# Fitting an antibody Fv to a helical site on a Zn ribbon protein

The site posed a mixed chemical problem: its helices exposed hydrophobic side chains among glutamines and charged residues, so covering the oily surface also meant taking polar groups away from water. The target was a putative nucleic acid-binding Zn ribbon protein from Desulfobacterales. All structures and binding effects described here came from computation, and none was measured in an experiment.

Target sequence: MSRPRYRNEQFSHISDVLSALVGQLRRESHSDLSRIQQIWQSILDPVLAENSRPAALKNDVLLVHVASSTVTQQMRFLTPGVIEQINRVMGEGRIRRIHYKIGTVSSSADS

Starting Fv: VH: EVQLQQSGTVLARPGASVKMSCEASGYTSTQYYMHWLKKRPGQGLEWIGTIFLADGSASYNQRFKGKAKLTAVTSTSTAYMELSSLTNEDSAVYYCTRRSAFQTLENRSVYWGQGTTLTVSS VL: DIQMTQTTSSLSASLGDRVTISCRASQDINKLLTWYQQKPDGTVKLLIYYASNLQSGVPSRFSGSGSGTDYSLTISNLEQEDVANYFCQQYKKLPLTFGGGTKLEIK

Here is the predicted structure of the unmutated complex.
Amino acid sequence: MSRPRYRNEQFSHISDVLSALVGQLRRESHSDLSRIQQIWQSILDPVLAENSRPAALKNDVLLVHVASSTVTQQMRFLTPGVIEQINRVMGEGRIRRIHYKIGTVSSSADS
Amino acid sequence: EVQLQQSGTVLARPGASVKMSCEASGYTSTQYYMHWLKKRPGQGLEWIGTIFLADGSASYNQRFKGKAKLTAVTSTSTAYMELSSLTNEDSAVYYCTRRSAFQTLENRSVYWGQGTTLTVSS
Amino acid sequence: DIQMTQTTSSLSASLGDRVTISCRASQDINKLLTWYQQKPDGTVKLLIYYASNLQSGVPSRFSGSGSGTDYSLTISNLEQEDVANYFCQQYKKLPLTFGGGTKLEIK
Repeated sequence: MSRPRYRNEQFSHISDVLSALVGQLRRESHSDLSRIQQIWQSILDPVLAENSRPAALKNDVLLVHVASSTVTQQMRFLTPGVIEQINRVMGEGRIRRIHYKIGTVSSSADS
Repeated sequence: EVQLQQSGTVLARPGASVKMSCEASGYTSTQYYMHWLKKRPGQGLEWIGTIFLADGSASYNQRFKGKAKLTAVTSTSTAYMELSSLTNEDSAVYYCTRRSAFQTLENRSVYWGQGTTLTVSS
Repeated sequence: DIQMTQTTSSLSASLGDRVTISCRASQDINKLLTWYQQKPDGTVKLLIYYASNLQSGVPSRFSGSGSGTDYSLTISNLEQEDVANYFCQQYKKLPLTFGGGTKLEIK
């Protein structure tokens, strides 16, 4: 087992550690985005909430899918307030910027 | 503080149309939705629809499509609702309401107009 | 449409009492529910949002609870100023829908 055992046990150990870290990162990313998605309907007028969806979060930049250019313009009016509300829940400075993209608002597929 | 002033009581005949107003004061922003509600005696509130004042975009409860038409005049911060083809079922008190400006969770208060009473009778 | 039901239309209680007002949705609304207070002078105040979050400036004797389809507003240590109509509103799905209200009187 020197190299093969070291390889198996250390690679198994390293692989176990990497798998745990990847799992933790996925859980943390899903938790933050999911928490933002959960409060989305609480902080926006229902018209906007049904026509938009937080789709991804990278560092402090939130990607929001919107159903149309009209929704994009309305959201842009409200962006400073949206960031403030998210950060009150998630912690100051959690979100610094929101990017809007016309795309699927698949959570509204239930409607 | 935001105040919503609605137009006065309306008496109308069946088949007519009426246009009522809701003027917002206390803020100069038009970046908000004005919602319209219907209240009949013995019934709960019904949501008619909403309009975003800054761009005039309106969304309607399906029950009120064709009945209600929402418009706005941005320069006076005034929303309007026109009800057409009036029947006795349209007799109600109509409220405009505004969600608070999107600032903080504690500013989620809804401001209400005093209501406009519409009576439809032959 | 999501129907909101408050089966108790009026409620009479004494100063200092605890009362609970129920609100039921016809389908799961995932806590997307607001409680309002309409005072006799007609003014309307948001009390609770997201089923249980107390709006700033609302006394702590008000609390909200519930999930799924069943929600309640609890008022502890009733005061004279609590005489009002209390109604719920769901905001999960358009059209917005409201409970019929519960009028609270002190006596």

Binder residues carry the prefix VH or VL, and unprefixed residues belong to the target. Numbering is sequential along each chain and follows no antibody scheme. Each variant was made from, and compared with, the best design so far, called the parent.

## VH Arg99Tyr and VL Leu32Ile

VH Arg99, in CDR-H3, formed a salt bridge with Asp45, and VL Leu32, in CDR-L1, rested against Gln41. Replacing both was predicted to be harmless but brought no gain, so the parent was kept. The isoleucine still met Gln41, while the tyrosine only grazed Asp45 and Pro46. The salt bridge therefore seemed dispensable, at least in this pairing.

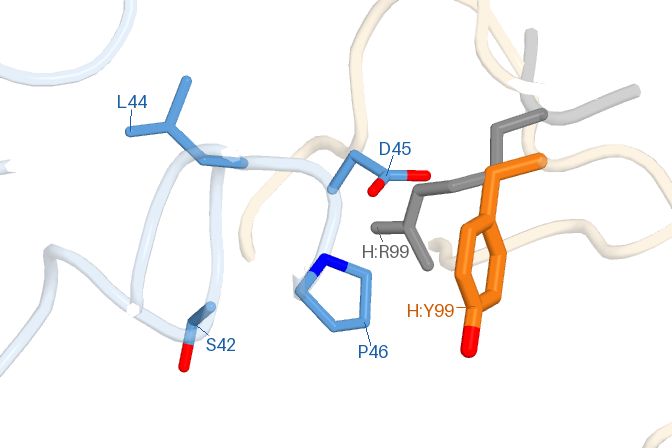
VH Arg99Tyr near Asp45 and Pro46, with the old side chain in gray, the new one in orange and target residues in blue. The close-ups each come from a single predicted structure, whose polar contacts are dashed; the discussion ignores those that don't recur across predictions.

## VH Gln31Tyr, Tyr33Asp and Phe102Asp

In CDR-H1, VH Gln31 lay against Phe77, and VH Tyr33 covered Asp45, Val47 and Leu48 while hydrogen bonding to Gln74. VH Phe102, in CDR-H3, contacted Ile43, Gly81, Val82 and Gln85. The variant came out far behind in the prediction and was dropped. It could not be placed reliably on the target. Trading two aromatic rings for carboxylates beside hydrophobic residues and the acidic Asp45 was a plausible cause, though no mutation was isolated.

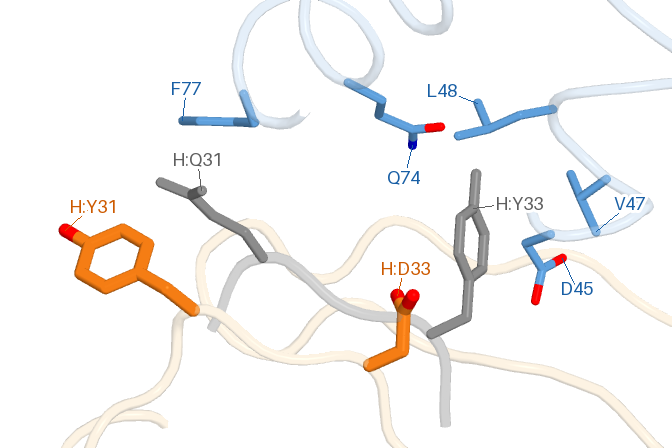
VH Tyr33Asp and Gln31Tyr laid onto the parent's pose, with Asp45, Val47, Leu48, Gln74 and Phe77.

## VL Leu96His

VL Leu96, in CDR-L3, sat against Pro46. With histidine there, the prediction was essentially unchanged, and the leucine stayed. The histidine made only glancing contact with Asp45 and Pro46, and hydrogen bonds from VH His35 to Asp45 and from VH Arg108 to the Ser42 backbone disappeared. The contacts did not explain why these losses were tolerated.

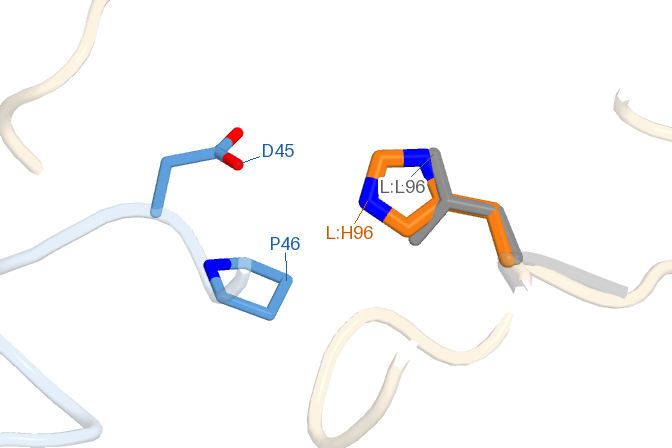
VL Leu96His beside Asp45 and Pro46, with the parent laid onto the new pose.

## VH Gln31Leu and Thr104Pro

VH Gln31 touched Phe77, and VH Thr104, in CDR-H3, leaned on Gln85 and hydrogen bonded to it through its backbone. This pair came out ahead in the prediction and became the parent. The leucine reached both Phe77 and Leu78, whereas the proline lost the hydrogen bond and hardly met Gln85. A better hydrophobic match may have helped, as may a stiffer loop from the proline, but the effects were not separated.

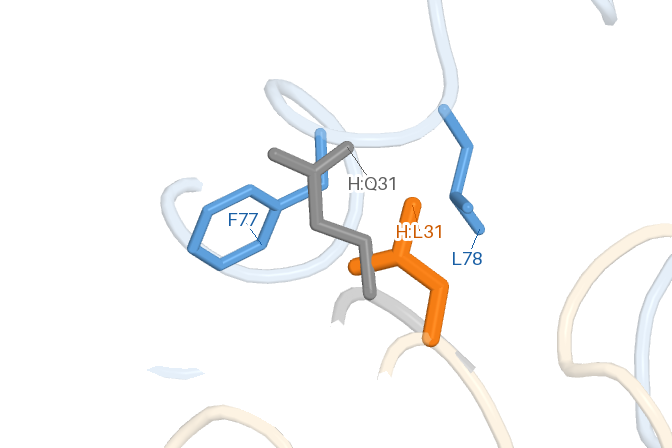
VH Gln31Leu with Phe77 and Leu78.

## VH Gln103Ile

VH Gln103, in CDR-H3, shared a backbone-to-backbone hydrogen bond with Ile43. Isoleucine was predicted to be harmful and was not kept. The bond was gone, and the new residue only skimmed Ile43 and Gln85. In this parent's loop, a side chain branched close to the backbone may have been hard to accommodate.

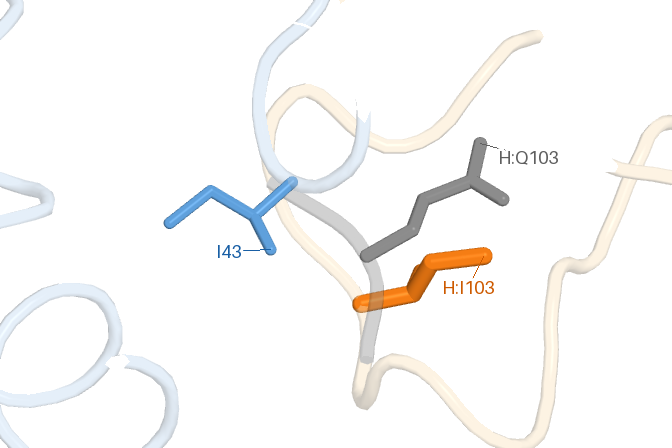
VH Gln103Ile next to Ile43.

## VH Gln103Ile, VH Glu106Asp and VL Asn53Thr

In the parent, VH Gln103 bonded to the Ile43 backbone, and VH Glu106, further along CDR-H3, formed a salt bridge with Arg88. VL Asn53, in CDR-L2, had no lasting contact. The combination was inferior by the score and was discarded.

VH Ile103 held the backbone bond and met Leu44 and Asp45, VH Asp106 lay against Ile14 without the salt bridge, and VL Thr53 reached His13 and Val17. Contacts shifted elsewhere too: VH Phe102 traded Ile43 for Leu44, VL Lys92 gained Gln41, VH Leu31 lost Leu78, and VH Asp55 lost its hydrogen bond to Gln74. The rearrangement apparently cost more than it returned.

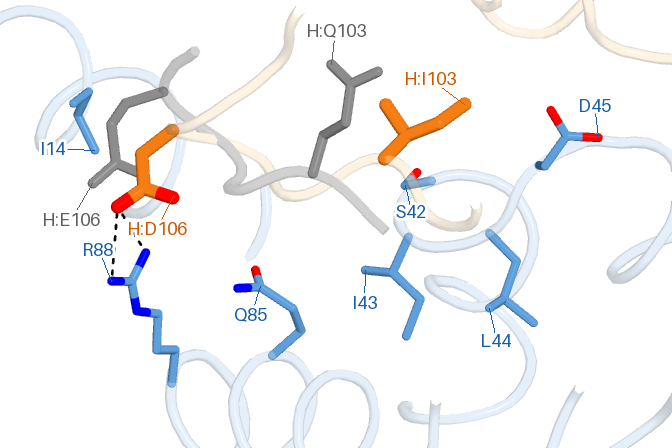
VH Glu106Asp and Gln103Ile with Ile14, Ile43, Leu44, Asp45 and Arg88, the parent laid onto the new pose.

## VH Glu106Asp and VL Lys92Phe

VH Glu106 paired with Arg88, while VL Lys92, in CDR-L3, had no regular partner. In the prediction this variant fell behind, leaving the parent in place. The phenylalanine settled on Gln41 and VH Leu105 gained packing against Gln85, but the aspartate scarcely reached Arg88. Aspartate is one methylene shorter than glutamate, which may have mattered in this loop arrangement.

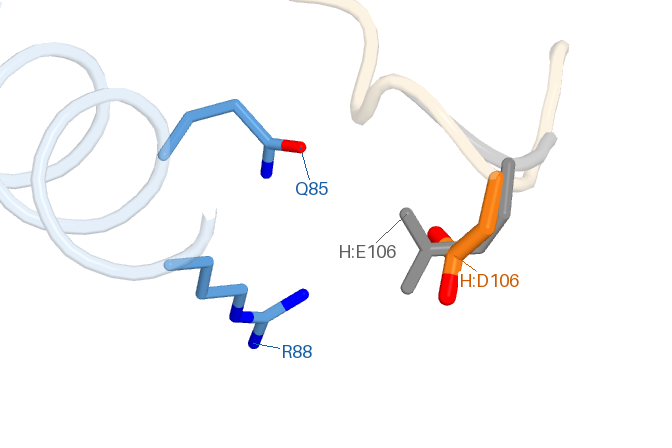
VH Glu106Asp with Gln85 and Arg88.

## VL Asn53Thr

VL Asn53, which made no persistent contact, was mutated alone. Variant and parent were about level by the score, and the mutation was not carried forward. The threonine met Val17, while VH Phe52 lost contact with Phe77, so a gain and a loss may have cancelled.

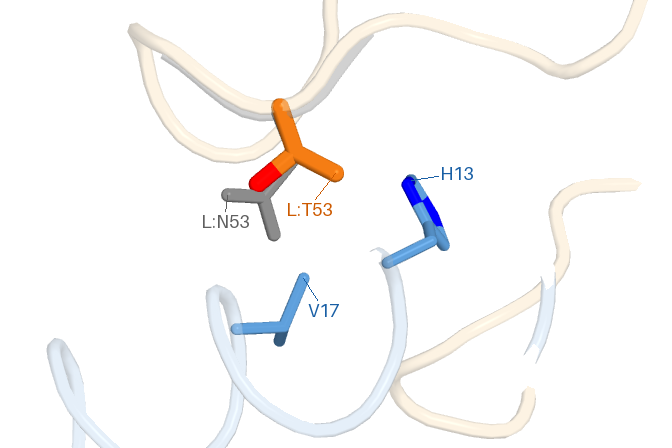
VL Asn53Thr near His13 and Val17, with the parent laid onto the new pose.

## VH Asp55Asn and VL Lys92Phe

VH Asp55, in CDR-H2, hydrogen bonded to Gln74, and VL Lys92 had no stable hold on the target. Together the mutations were predicted to be harmful, and neither was kept. The asparagine only brushed Gln73 and Gln74, and the phenylalanine lay against Ala109. A neutral amide generally accepts hydrogen bonds less strongly than a carboxylate, which could account for the missing bond.

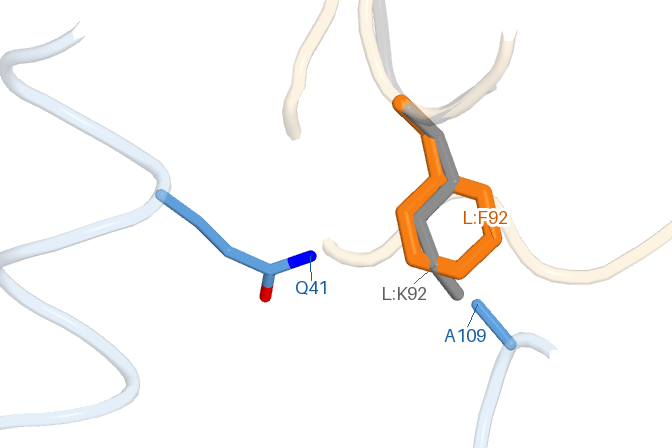
VL Lys92Phe with Gln41 and Ala109, the parent laid onto the new pose.

## VL Lys92Phe

The unengaged VL Lys92 was next replaced by itself. The prediction hardly moved, so the parent stood. The ring made only slight contact with Gln41. This neutral result pointed to VH Glu106Asp and VH Asp55Asn as the likelier liabilities in the earlier pairs, although neither was tested alone.

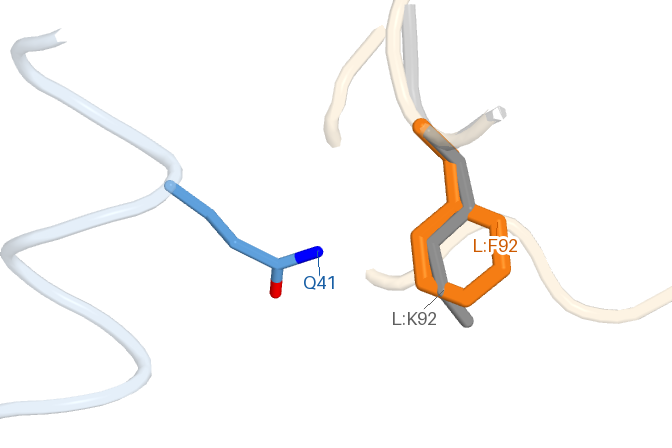
VL Lys92Phe beside Gln41, with the parent laid onto the new pose.

## VH Phe102Val, Gln103Ile and Glu106Asp

VH Phe102 spanned Ile43, Leu78, Gly81, Val82 and Gln85, VH Gln103 bonded to the Ile43 backbone, and VH Glu106 paired with Arg88. Superior by the score, this variant became the parent.

The valine retained Leu78, Gly81 and Val82. VH Ile103 kept the backbone bond and nestled against Ile43 and Leu44, while VH Asp106 reached both Ile14 and its salt-bridge partner Arg88. VH Ser59 gained Val47 and the VL Lys92 backbone bonded to Gln41, though VH Phe52 lost Phe77. The isoleucine and aspartate had previously appeared only in losing variants that retained VH Phe102. The smaller valine may have made room for them to fit, but it was never tried alone.

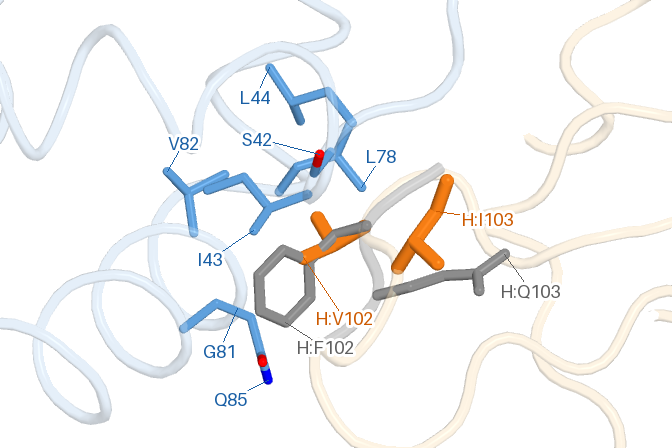
VH Phe102Val and Gln103Ile among Ile43, Leu44, Leu78, Gly81 and Val82, with the parent laid onto the new pose.

## VL Asp28Gln, Ser56Thr and Lys92Arg

Neither VL Asp28 in CDR-L1 nor VL Ser56 in CDR-L2 consistently touched the target, while the VL Lys92 backbone bonded to Gln41. The set was predicted to be harmless, without benefit, and was left out. The glutamine remained unengaged, the threonine met His13, and the arginine lost the bond and merely grazed Gln41 and Asp110. These small changes may have offset each other.

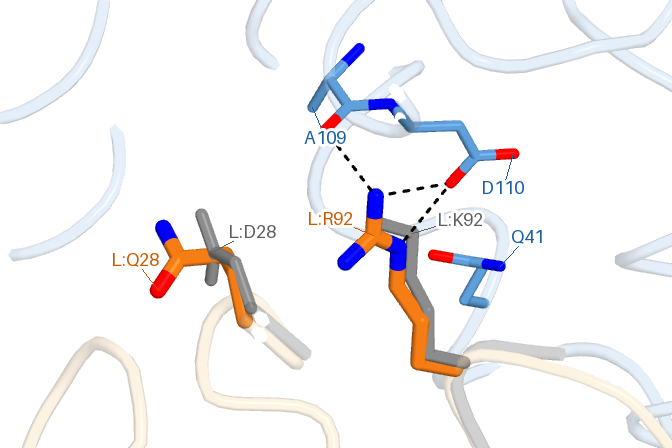
VL Lys92Arg and Asp28Gln with Gln41, Ala109 and Asp110.

## VH Ser57Glu and Val102Glu

VH Ser57, in CDR-H2, lightly touched Thr70 and Gln74, and VH Val102 covered Leu78, Gly81 and Val82. The two glutamates were far inferior by the score and were rejected. No trustworthy pose emerged. As with the earlier aspartate at VH 102, a charge facing this hydrophobic patch was a likely problem, though both variants carried other mutations.

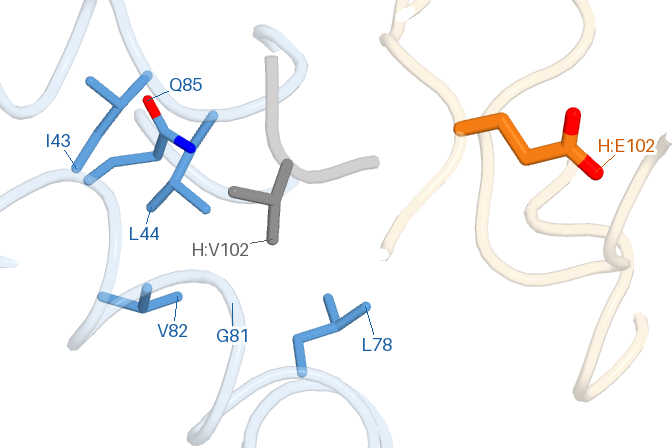
VH Val102Glu laid onto the parent's pose, with Ile43, Leu78, Gly81 and Val82.

## VL Asn53Thr on the VH Val102 parent

In this parent, VL Asn53 made faint contact with Leu21 and Gln24. Threonine was predicted to be helpful and was carried forward. It rested on Val17, and VL Lys92 added packing against Gln41. Threonine's methyl group suits a valine neighbour, but the same contact had earlier brought no gain. The benefit presumably depended on the remodelled CDR-H3.

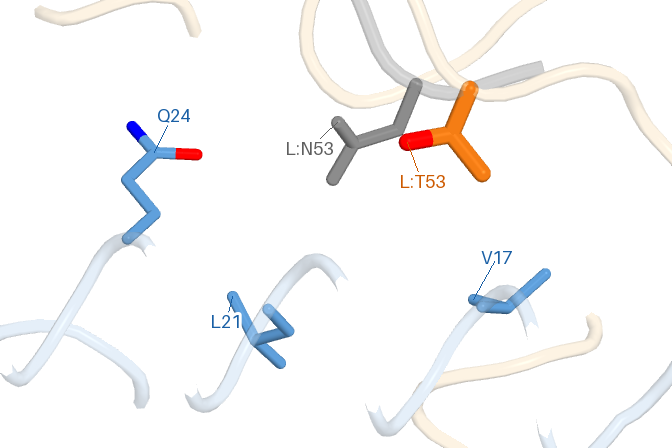
VL Asn53Thr with Val17, Leu21 and Gln24.

## VH Leu105Tyr

VH Leu105, in CDR-H3, was tucked against Leu18, Leu21 and Ile43, with its backbone bonded to Gln85. Tyrosine came out behind in the prediction, so leucine remained. The backbone bond survived, but the hydrophobic packing did not. VH Ser59 also lost Val47, VH Asp106 lost Ile14 and VL Lys92 lost its bond to Gln41, against new packing of VH Phe52 on Leu78 and VH Arg108 on Ser42. The larger, more polar ring probably fitted poorly there.

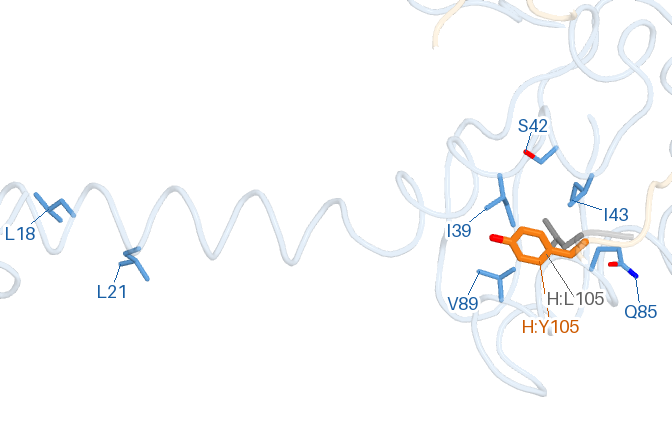
VH Leu105Tyr with Leu18, Leu21, Ile43 and Gln85.

## The resulting design and what the predictions favored

The best design combined VH Gln31Leu, Phe102Val, Gln103Ile, Thr104Pro and Glu106Asp with VL Asn53Thr. It came out far ahead of the start in the prediction, with a confidently modelled interface.

Final Fv: VH: EVQLQQSGTVLARPGASVKMSCEASGYTSTLYYMHWLKKRPGQGLEWIGTIFLADGSASYNQRFKGKAKLTAVTSTSTAYMELSSLTNEDSAVYYCTRRSAVIPLDNRSVYWGQGTTLTVSS VL: DIQMTQTTSSLSASLGDRVTISCRASQDINKLLTWYQQKPDGTVKLLIYYASTLQSGVPSRFSGSGSGTDYSLTISNLEQEDVANYFCQQYKKLPLTFGGGTKLEIK

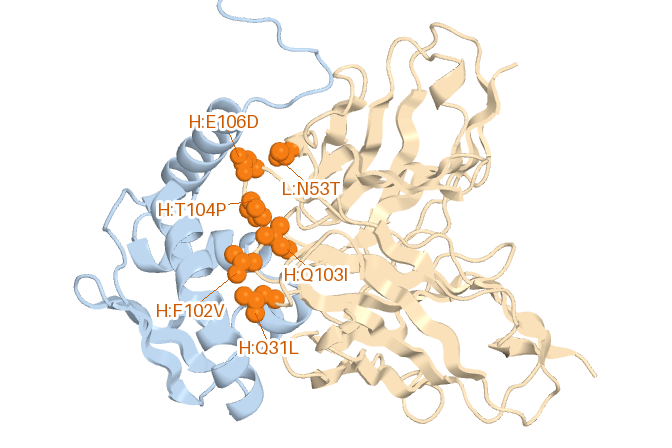
The whole final complex, with the target in pale blue, the binder in pale orange and side chains that differ from the start as orange spheres.

The predictions favored a CDR-H3 with aliphatic side chains: VH Val102 on Leu78, Gly81 and Val82, VH Ile103 on Ile43 and Leu44, and VH Leu105 on Leu18, Leu21 and Ile43. Backbone hydrogen bonds to Ile43, Asp45 and Gln85 accompanied this packing, as did an acid at VH 106 within reach of Arg88. VH Ile103 and VH Asp106 were favored only alongside VH Val102.

Around that loop, the preferred design placed leucine at VH 31 against Phe77 and Leu78, tyrosine at VH 33 over Val47 and Leu48, aspartate at VH 55 toward Gln74, and threonine at VL 53 on Val17. VH 99 and VL 32, 92 and 96 could be changed with little predicted effect. The predictions disfavored variants with acids at VH 33 or VH 102, tyrosine at VH 105, and combinations that gave up the Arg88 salt bridge or the bond from VH Asp55 to Gln74.